# Nanobody design review: an Aquimarina response regulator

The target was a response regulator from Aquimarina.

Target sequence: MKTIRRILLVDDSEATIFFNKIILSKTGYADEILVAKNGLEALEIIKSGIIPEIIFLDINMPVMNGWKFLSEFQKLENVFRKTNIFLMLGSVLAAEDRAIADAIPEIKGFKGKMLSRVVMDTIMMEYFNEELTLI

Starting nanobody, numbered sequentially along the chain: QVQLVESGGGVVQPGRSLRLSCAASGFTLSDYNNGWYRQAPGKQRELVASINGGSGTTNYADSVKGRFTISRDNSKNTMYLQMNSLKPEDTAVYYCATFELTDEGILKYWGQGTQVTVSS

Folding the sequences together gives this model.
Amino acid sequence: MKTIRRILLVDDSEATIFFNKIILSKTGYADEILVAKNGLEALEIIKSGIIPEIIFLDINMPVMNGWKFLSEFQKLENVFRKTNIFLMLGSVLAAEDRAIADAIPEIKGFKGKMLSRVVMDTIMMEYFNEELTLI
Amino acid sequence: QVQLVESGGGVVQPGRSLRLSCAASGFTLSDYNNGWYRQAPGKQRELVASINGGSGTTNYADSVKGRFTISRDNSKNTMYLQMNSLKPEDTAVYYCATFELTDEGILKYWGQGTQVTVSS
């Protein structure tokens, strides 16, 4: 089973973070699970040179929301942007907002706010298994 | 003040090409996320192609990948969609759009649209 070094959870909800950390720990896919409570904390982590392989990004957060984080993230040099960002949705985006989010290339996918083993297995297969399929 | 004006639509036969243009005024395209969307009668508006203002990274809907190319000419503040190997399924009104991601949500600017009809 392939593993990765770091996953960053970006969410202002203590309960959501606690639950998702337990799920991630049980899967064993990541050596380290980092937490940011808003977009600004997440941006500071990335700017410090800590580049997680996965970011799970909530939208509604104080200080800097998920949309503003993506805007600032897009301005960073390419070396800081080598991560897979998944938007964590508590409810379905309105059709117009979803169409716009689909146009944001840094978003690799959309997931529910609560992770599961099935979700993590799917992400690891789709985004990380192909890096090991070399000739 | 902020305006997006599409042009280049028309009626063409399957297998032919069209090039759409989107001229922007009142702002600089390269500062924002931009894209082309389309809406067929009775269907929802869908993404066709996008280009990131900063990095220039492009993205394409699976249905147009390999056939359509989005590009931008910063000196003319104009975005383009080159549409090759057109199919009847590509028939739609095509819209250009600019988006700003903010702490208040997504600010959206749409053009008026240009009709593309692919029929034999």

Every binding outcome here was judged from predicted structures, so structures and outcomes alike were computed rather than measured.

## Round 1: Ser55Thr + Thr57Asn

Ser55Thr + Thr57Asn, both in CDR2, outperformed the starting nanobody in silico and became the working design. Binder position 55 stayed marginal, grazing target Gln74 instead of Arg81, while Asn57 gave up the threonine's contact with target Pro105. Elsewhere, the binder lost hydrogen bonds from Asn33 to target Gln74 and from Asn59 to the target Asp102 backbone, along with Ser50's packing against target Ala103. These losses did not explain the gain.

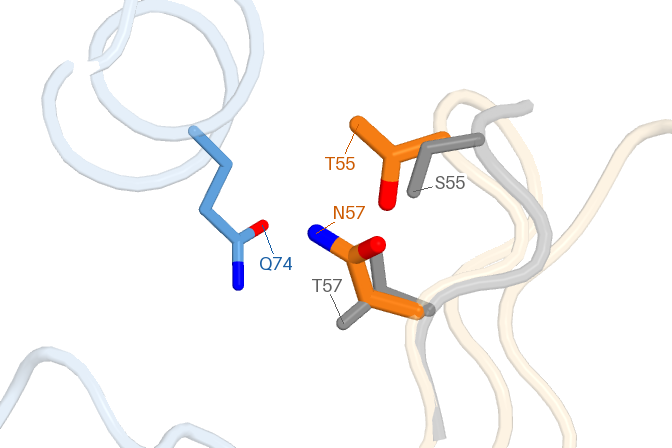
Ser55Thr + Thr57Asn near target Gln74, with the old binder laid onto the new pose, old side chains in gray, new ones in orange and target residues in blue. In every panel, a dashed line is a polar contact in that particular model; a bond that most other predictions lack is treated as absent in the text.

## Round 2: Ser50Ala + Phe99Leu

With Ser50Ala + Phe99Leu, the modelled interface deteriorated sharply, and neither substitution was kept. Ser50 in CDR2 had hydrogen-bonded to the target Ala103 backbone, and Phe99 in CDR3 had rested against target Ile100 and Ala103. The variant could not be placed reliably on the target. Alanine lacks the hydroxyl and leucine offers less surface than a phenyl ring, so either loss could have been responsible.

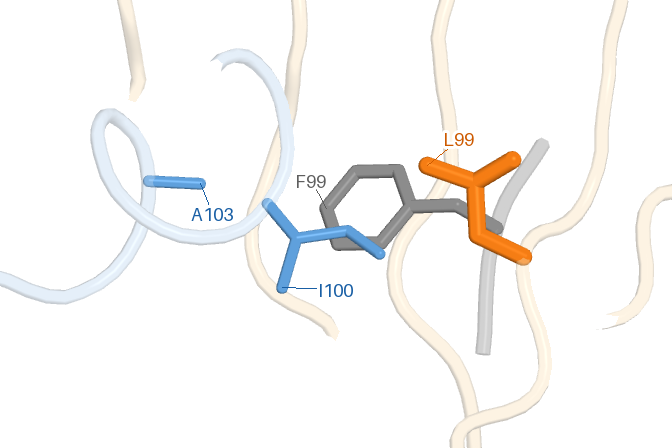
Phe99Leu beside target Ile100 and Ala103.

## Round 3: Asn57Thr + Lys108Asp

Asn57Thr + Lys108Asp underperformed the working design in silico and was dropped. Lys108 in CDR3 had formed a salt bridge with target Asp97 and lain along Glu96 and Ile100; aspartate kept only the Ile100 contact. In the binder's framework, Tyr37 lost its packing against target Ile100, and Trp110 against both Glu96 and Ile100.

The restored Thr57 met target Pro105 again, binder Ser50 regained its packing, and binder Asn33 and Asn52 gained hydrogen bonds to target Gln74 and Glu106, respectively. Placing a negative charge beside two acidic target residues plausibly outweighed those gains, although neither substitution was tested alone.

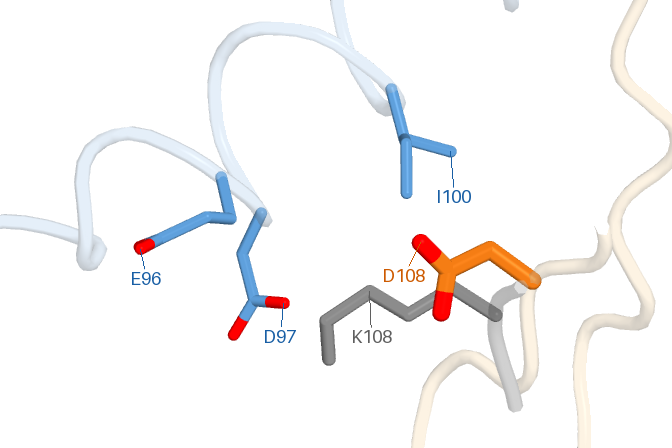
Lys108Asp with target Glu96, Asp97 and Ile100.

## Round 4: Phe99Asp + Thr102Pro

The CDR3 pair Phe99Asp + Thr102Pro was expected to hurt binding severely and was set aside. No dependable binding arrangement emerged. Aspartate brought a charge to where the binder's phenyl ring had covered nonpolar target Ile100 and Ala103. Binder Thr102 had hydrogen-bonded through its backbone to target Asn65, and proline, which restricts the backbone and has no amide hydrogen, may have disturbed that part of the loop.

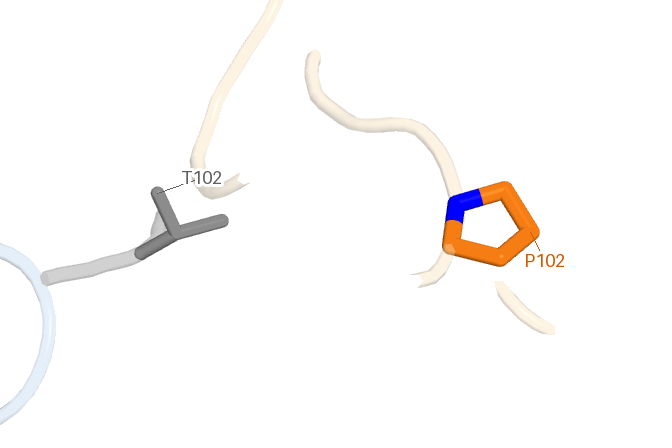
Thr102Pro, with the variant laid onto the earlier design's pose and no target residue close enough to be drawn.

## Round 5: Phe99Ser

Phe99Ser underperformed by a wide margin in silico, leaving the working design unchanged. The prediction no longer settled on a credible complex. This single substitution showed that binder position 99 mattered in its own right, probably because a small polar side chain could not cover target Ile100 and Ala103 as the ring had.

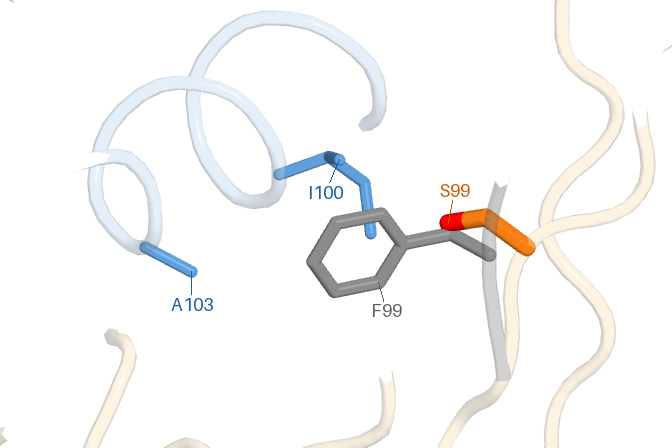
Phe99Ser near target Ile100 and Ala103, with the variant laid onto the earlier design's pose.

## Round 6: Asn52Phe + Asp103Asn

With Asn52Phe + Asp103Asn, the modelled interface improved, and both substitutions entered the working design. In CDR2, position 52 traded a hydrogen bond to target Gln74 for packing against Gln74, Ala103 and Ile104. In CDR3, Asn103 retained the hydrogen bonding to target Asn65 and the contact with Lys68, no longer packed against Asn65, and added a hydrogen bond to the target Val63 backbone. Binder Ser50 and Leu101 also gained packing against target Ala103 and Leu70, respectively.

The phenyl ring probably suited its largely nonpolar patch, and the asparagine side chain, unlike aspartate, can donate a hydrogen bond to a backbone carbonyl. Either substitution, or both, could have supplied the gain.

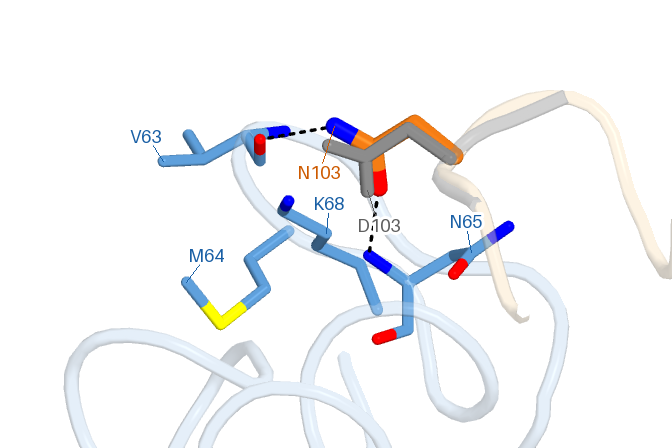
Asp103Asn with target Val63, Met64, Asn65 and Lys68.

## Round 7: Glu100Asp

Glu100Asp in CDR3 was expected to help binding and was carried forward. The glutamate had made no consistent contact with the target, and the shorter aspartate only brushed target Ser71, while binder Ser50 eased away from target Ala103. The contacts offered no clear explanation, though a shorter side chain of the same charge may have suited the loop's conformation.

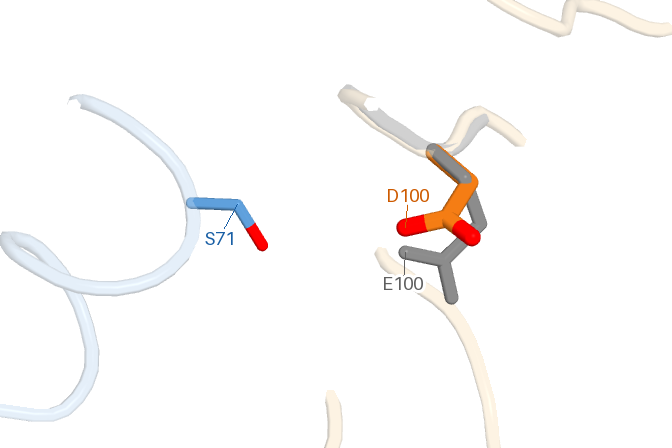
Glu100Asp beside target Ser71.

## Round 8: Leu101Trp + Ile106His

Leu101Trp + Ile106His greatly underperformed in silico and was discarded. In CDR3, Leu101 had nestled against target Trp67, Leu70 and Ser71, and Ile106 against target Trp67, Asp97 and Ile100. The variant's position on the target was uncertain. Tryptophan may have been too bulky for the first site, or histidine too polar and flat for the second.

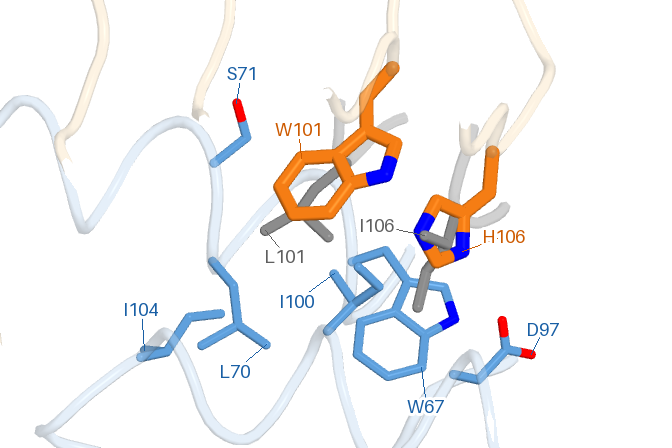
Leu101Trp + Ile106His laid onto the earlier design's pose, among target Trp67, Leu70, Ser71, Asp97, Ile100 and Ile104.

## Round 9: Leu101Gln + Asn103Ser

The modelled interface deteriorated badly with Leu101Gln + Asn103Ser, so the working design stood. Without a trustworthy pose, the reasons could only be inferred from the old contacts. Glutamine put a polar amide where the binder's leucine had met target Trp67 and Leu70. Serine may have been too short to reproduce the asparagine's hydrogen bonds to the target backbone at Val63 and Asn65.

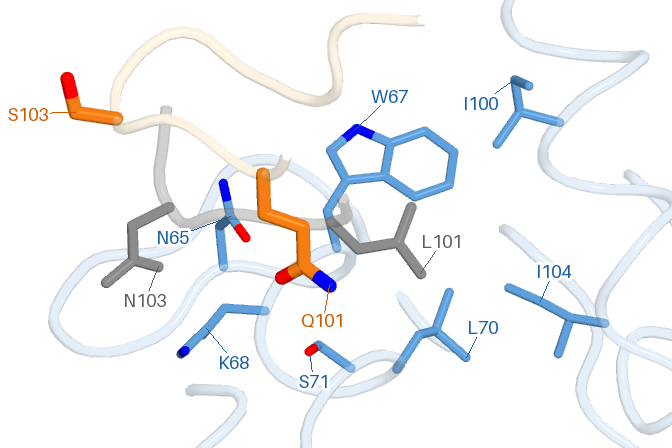
Leu101Gln + Asn103Ser laid onto the earlier design's pose, with target residues including Asn65, Trp67, Lys68 and Leu70.

## Round 10: Leu101Val + Ile106Trp

Leu101Val + Ile106Trp was expected to hurt binding greatly and was not retained. Of these binder side chains flanking target Trp67, one shrank and the other grew, and no convincing complex was predicted. Valine may have fallen short of target Leu70 and Ser71, while tryptophan may have crowded the space bounded by target Trp67, Asp97 and Ile100.

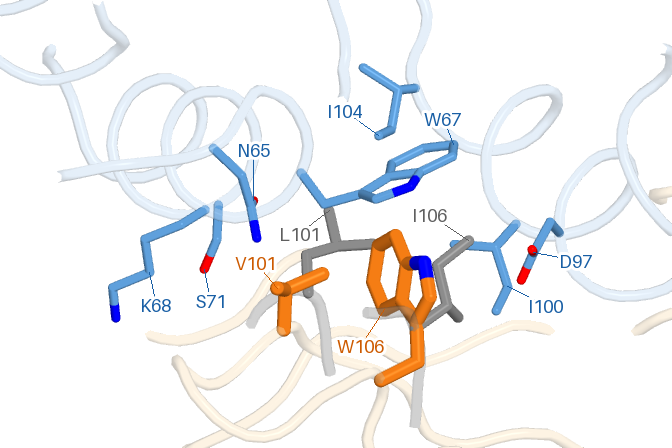
Leu101Val + Ile106Trp with target residues including Trp67, Ser71, Asp97 and Ile100.

## Round 11: Leu101Met + Asn103Asp

In silico, Leu101Met + Asn103Asp heavily underperformed the working design and was dropped. Methionine preserved the contacts with target Trp67, Leu70 and Ser71 and also reached Ile104. Aspartate still engaged target Asn65 and Lys68 but lost the hydrogen bond to the Val63 backbone. That loss fitted the idea that the binder benefited from an amide at 103, although methionine's greater flexibility could also have carried a cost. The contact changes were modest for so large a decline.

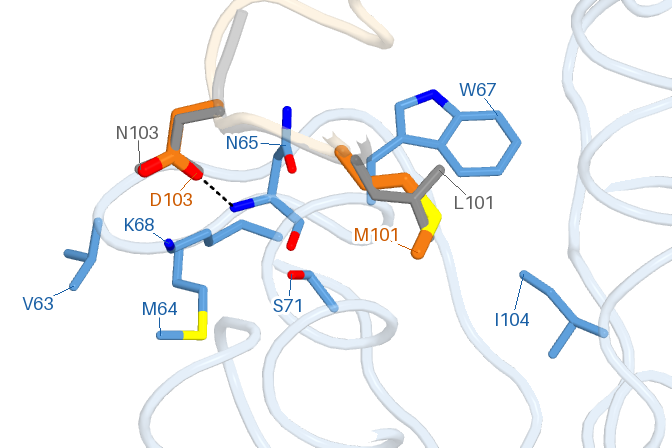
Leu101Met + Asn103Asp with target residues including Val63, Asn65, Trp67 and Ile104.

## Round 12: Phe99His + Asn103Phe

After Phe99His + Asn103Phe, the modelled interface deteriorated steeply, and the pair went no further. The binder had no well-defined placement. Histidine kept a ring at position 99, but a smaller, more polar one that may have matched target Ile100 and Ala103 poorly. Phenylalanine at binder position 103 could offer no side-chain hydrogen bonds to the target backbone at Val63 and Asn65.

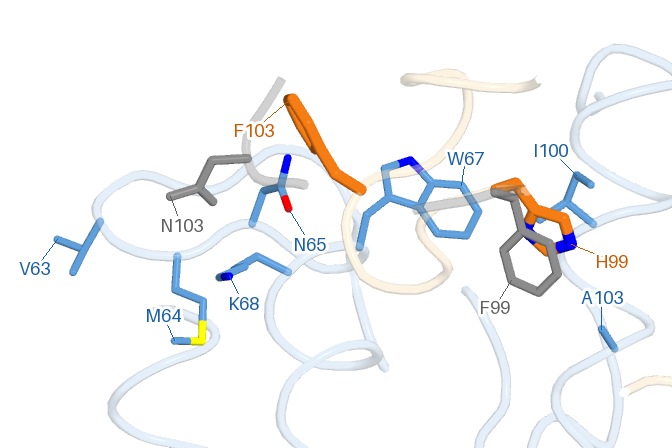
Phe99His + Asn103Phe laid onto the earlier design's pose, with target residues including Val63, Asn65, Ile100 and Ala103.

## Round 13: Ile106Tyr

Ile106Tyr was expected to hurt binding substantially, and the working design kept its isoleucine. This substitution alone was enough to leave the predicted pose unreliable. The compact, branched side chain had fitted among target Trp67, Asp97 and Ile100, and a long, rigid phenol probably could not. A poor fit for rings would also be consistent with the histidine and tryptophan variants.

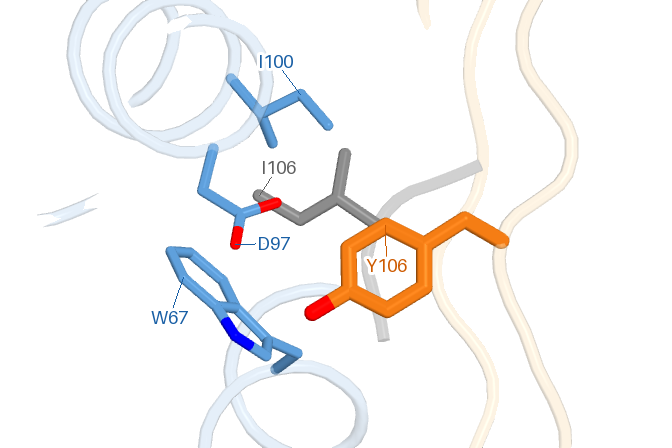
Ile106Tyr beside target Trp67, Asp97 and Ile100.

## Round 14: Leu101Met + Lys108Tyr

Leu101Met + Lys108Tyr underperformed severely in silico and was rejected. Methionine touched target Trp67 and Ser71 but this time missed Leu70. Tyrosine stayed against target Glu96 and Ile100, replacing the salt bridge with hydrogen bonds to Asp97 and to the backbone of Glu96 and Asp97. Binder Tyr37 lost its hydrogen bond and packing with target Ala99, binder Leu47 moved from target Asp102 to Ala99, and binder Asn59 picked up contacts with target Ala103.

The new hydrogen bonds may have been a poor exchange for a positive charge beside an acidic patch. However, Leu101Met had also been part of the large decline in round 11, so the tyrosine could not be singled out.

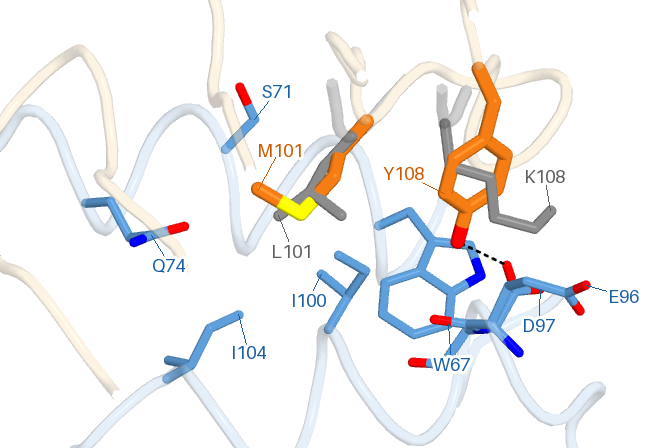
Leu101Met + Lys108Tyr with target residues including Trp67, Ser71, Glu96, Asp97 and Ile100.

## Round 15: Phe99Trp

Phe99Trp made the modelled interface deteriorate markedly and was not adopted. The binder shifted, and the new ring lay against target Val118 instead of Ile100 and Ala103. Binder Leu47, Asn59 and Lys108 lost their packing against target Asp102, Pro105 and Ile100, respectively. The larger indole apparently did not fit the original site, suggesting that size mattered here as well as nonpolar character.

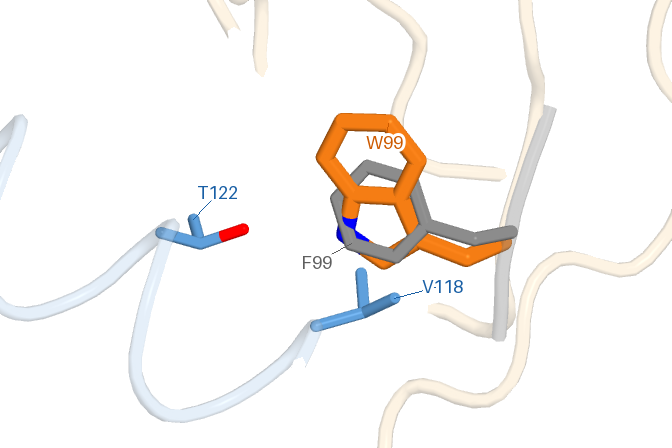
Phe99Trp near target Val118 and Thr122, with the old binder laid onto the new pose.

## Round 16: Asn59Asp + Ile106Asn

Asn59Asp + Ile106Asn was expected to hurt binding badly, so neither substitution was carried forward. The prediction gave no reliable complex. Asn59 in CDR2 had leaned on target Pro105, where a charge had no obvious partner. Asparagine at binder position 106 was fairly close to isoleucine in size, but its polarity probably suited target Trp67 and Ile100 less well.

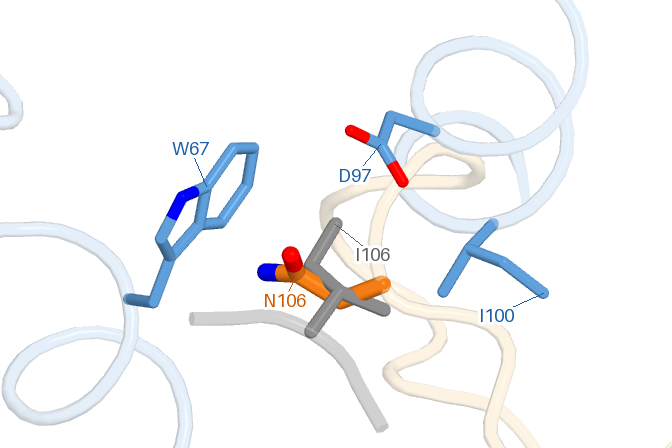
Ile106Asn near target Trp67, Asp97 and Ile100, with the variant laid onto the earlier design's pose.

## Round 17: Phe52His + Thr102Glu

Phe52His + Thr102Glu underperformed in silico by a large margin and was set aside. How the variant would sit on the target remained unresolved. Histidine may have weakened the packing that binder Phe52 had made with target Gln74, Ala103 and Ile104. Binder Thr102 had bonded to target Asn65 through its backbone, which glutamate could in principle also do, so any cost there was not evident from the old contact.

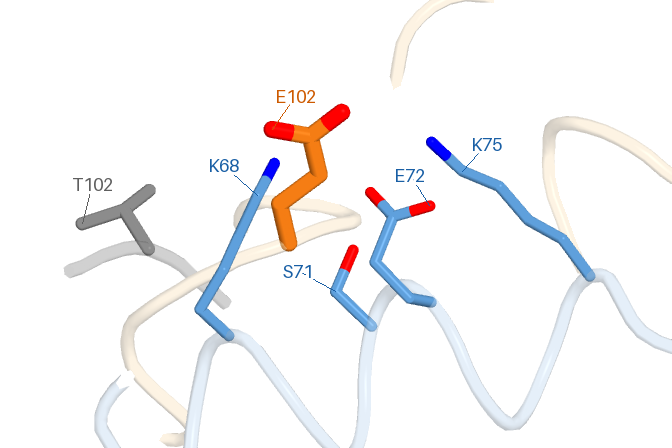
Thr102Glu laid onto the earlier design's pose, near target Lys68, Ser71, Glu72 and Lys75.

## Round 18: Ser50Thr + Asp100Ser

With Ser50Thr + Asp100Ser, the modelled interface deteriorated greatly, and the working design stayed as it was. Threonine pressed against target Ala103, which the serine had only skimmed, while binder position 100 lost its faint contact with target Ser71. Binder Phe99 no longer packed against target Ala103, nor binder Leu47 against target Asp102. The added methyl group may have displaced these neighbours, or removing the aspartate may have altered CDR3.

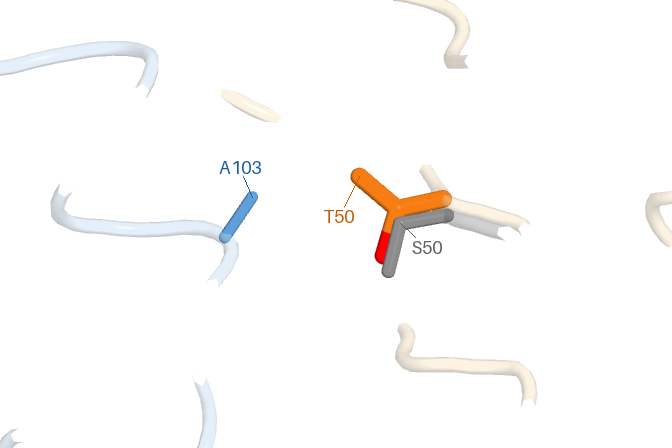
Ser50Thr beside target Ala103.

## The final design

The best design was the one reached in round 7, carrying Asn52Phe + Ser55Thr + Thr57Asn + Glu100Asp + Asp103Asn. It far outperformed the starting nanobody in silico, and its interface was predicted with confidence.

Final sequence: QVQLVESGGGVVQPGRSLRLSCAASGFTLSDYNNGWYRQAPGKQRELVASIFGGTGNTNYADSVKGRFTISRDNSKNTMYLQMNSLKPEDTAVYYCATFDLTNEGILKYWGQGTQVTVSS

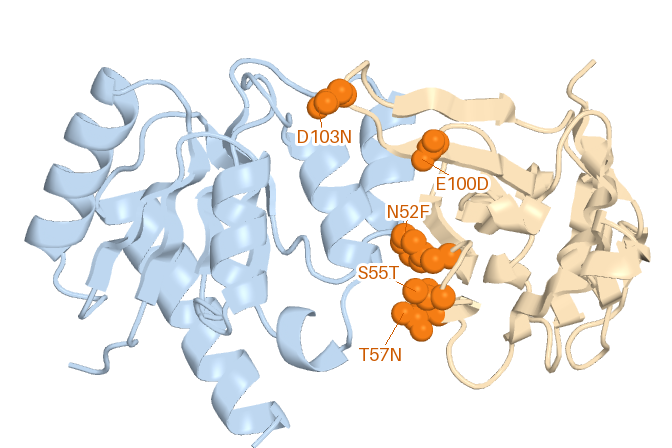
The whole final complex, with the target in pale blue, the binder in pale orange and the side chains that differ from the start as orange spheres.

## What the predictions favored for this target

The predictions favored closely fitted nonpolar side chains against the target helices bearing Trp67, Leu70, Ile100 and Ala103. On the binder, that meant phenylalanine at 99, leucine at 101 and isoleucine at 106. Every variant that altered one of these fared far worse, whether the replacement was smaller, bulkier or more polar. Single substitutions supported this at 99 and 106, whereas 101 was only changed in pairs.

Around that core, the preferred binder had an amide at 103 for the target backbone at Val63 and Asn65, a backbone hydrogen bond from Thr102 to target Asn65, a positive Lys108 beside target Glu96 and Asp97, and Phe52 over target Gln74, Ala103 and Ile104. These preferences all came from paired substitutions and were less certain. Aspartate was favored over glutamate at binder position 100 despite making little contact. Framework Tyr37, Leu47 and Trp110 supported the interface along target residues 96 to 103 but were never varied.

The results argued against resizing the core or making it polar and, more tentatively, against proline at binder position 102 or giving up the amide at 103 or the positive charge at 108. New contacts alone were a poor guide, since several variants gained them and still underperformed in silico.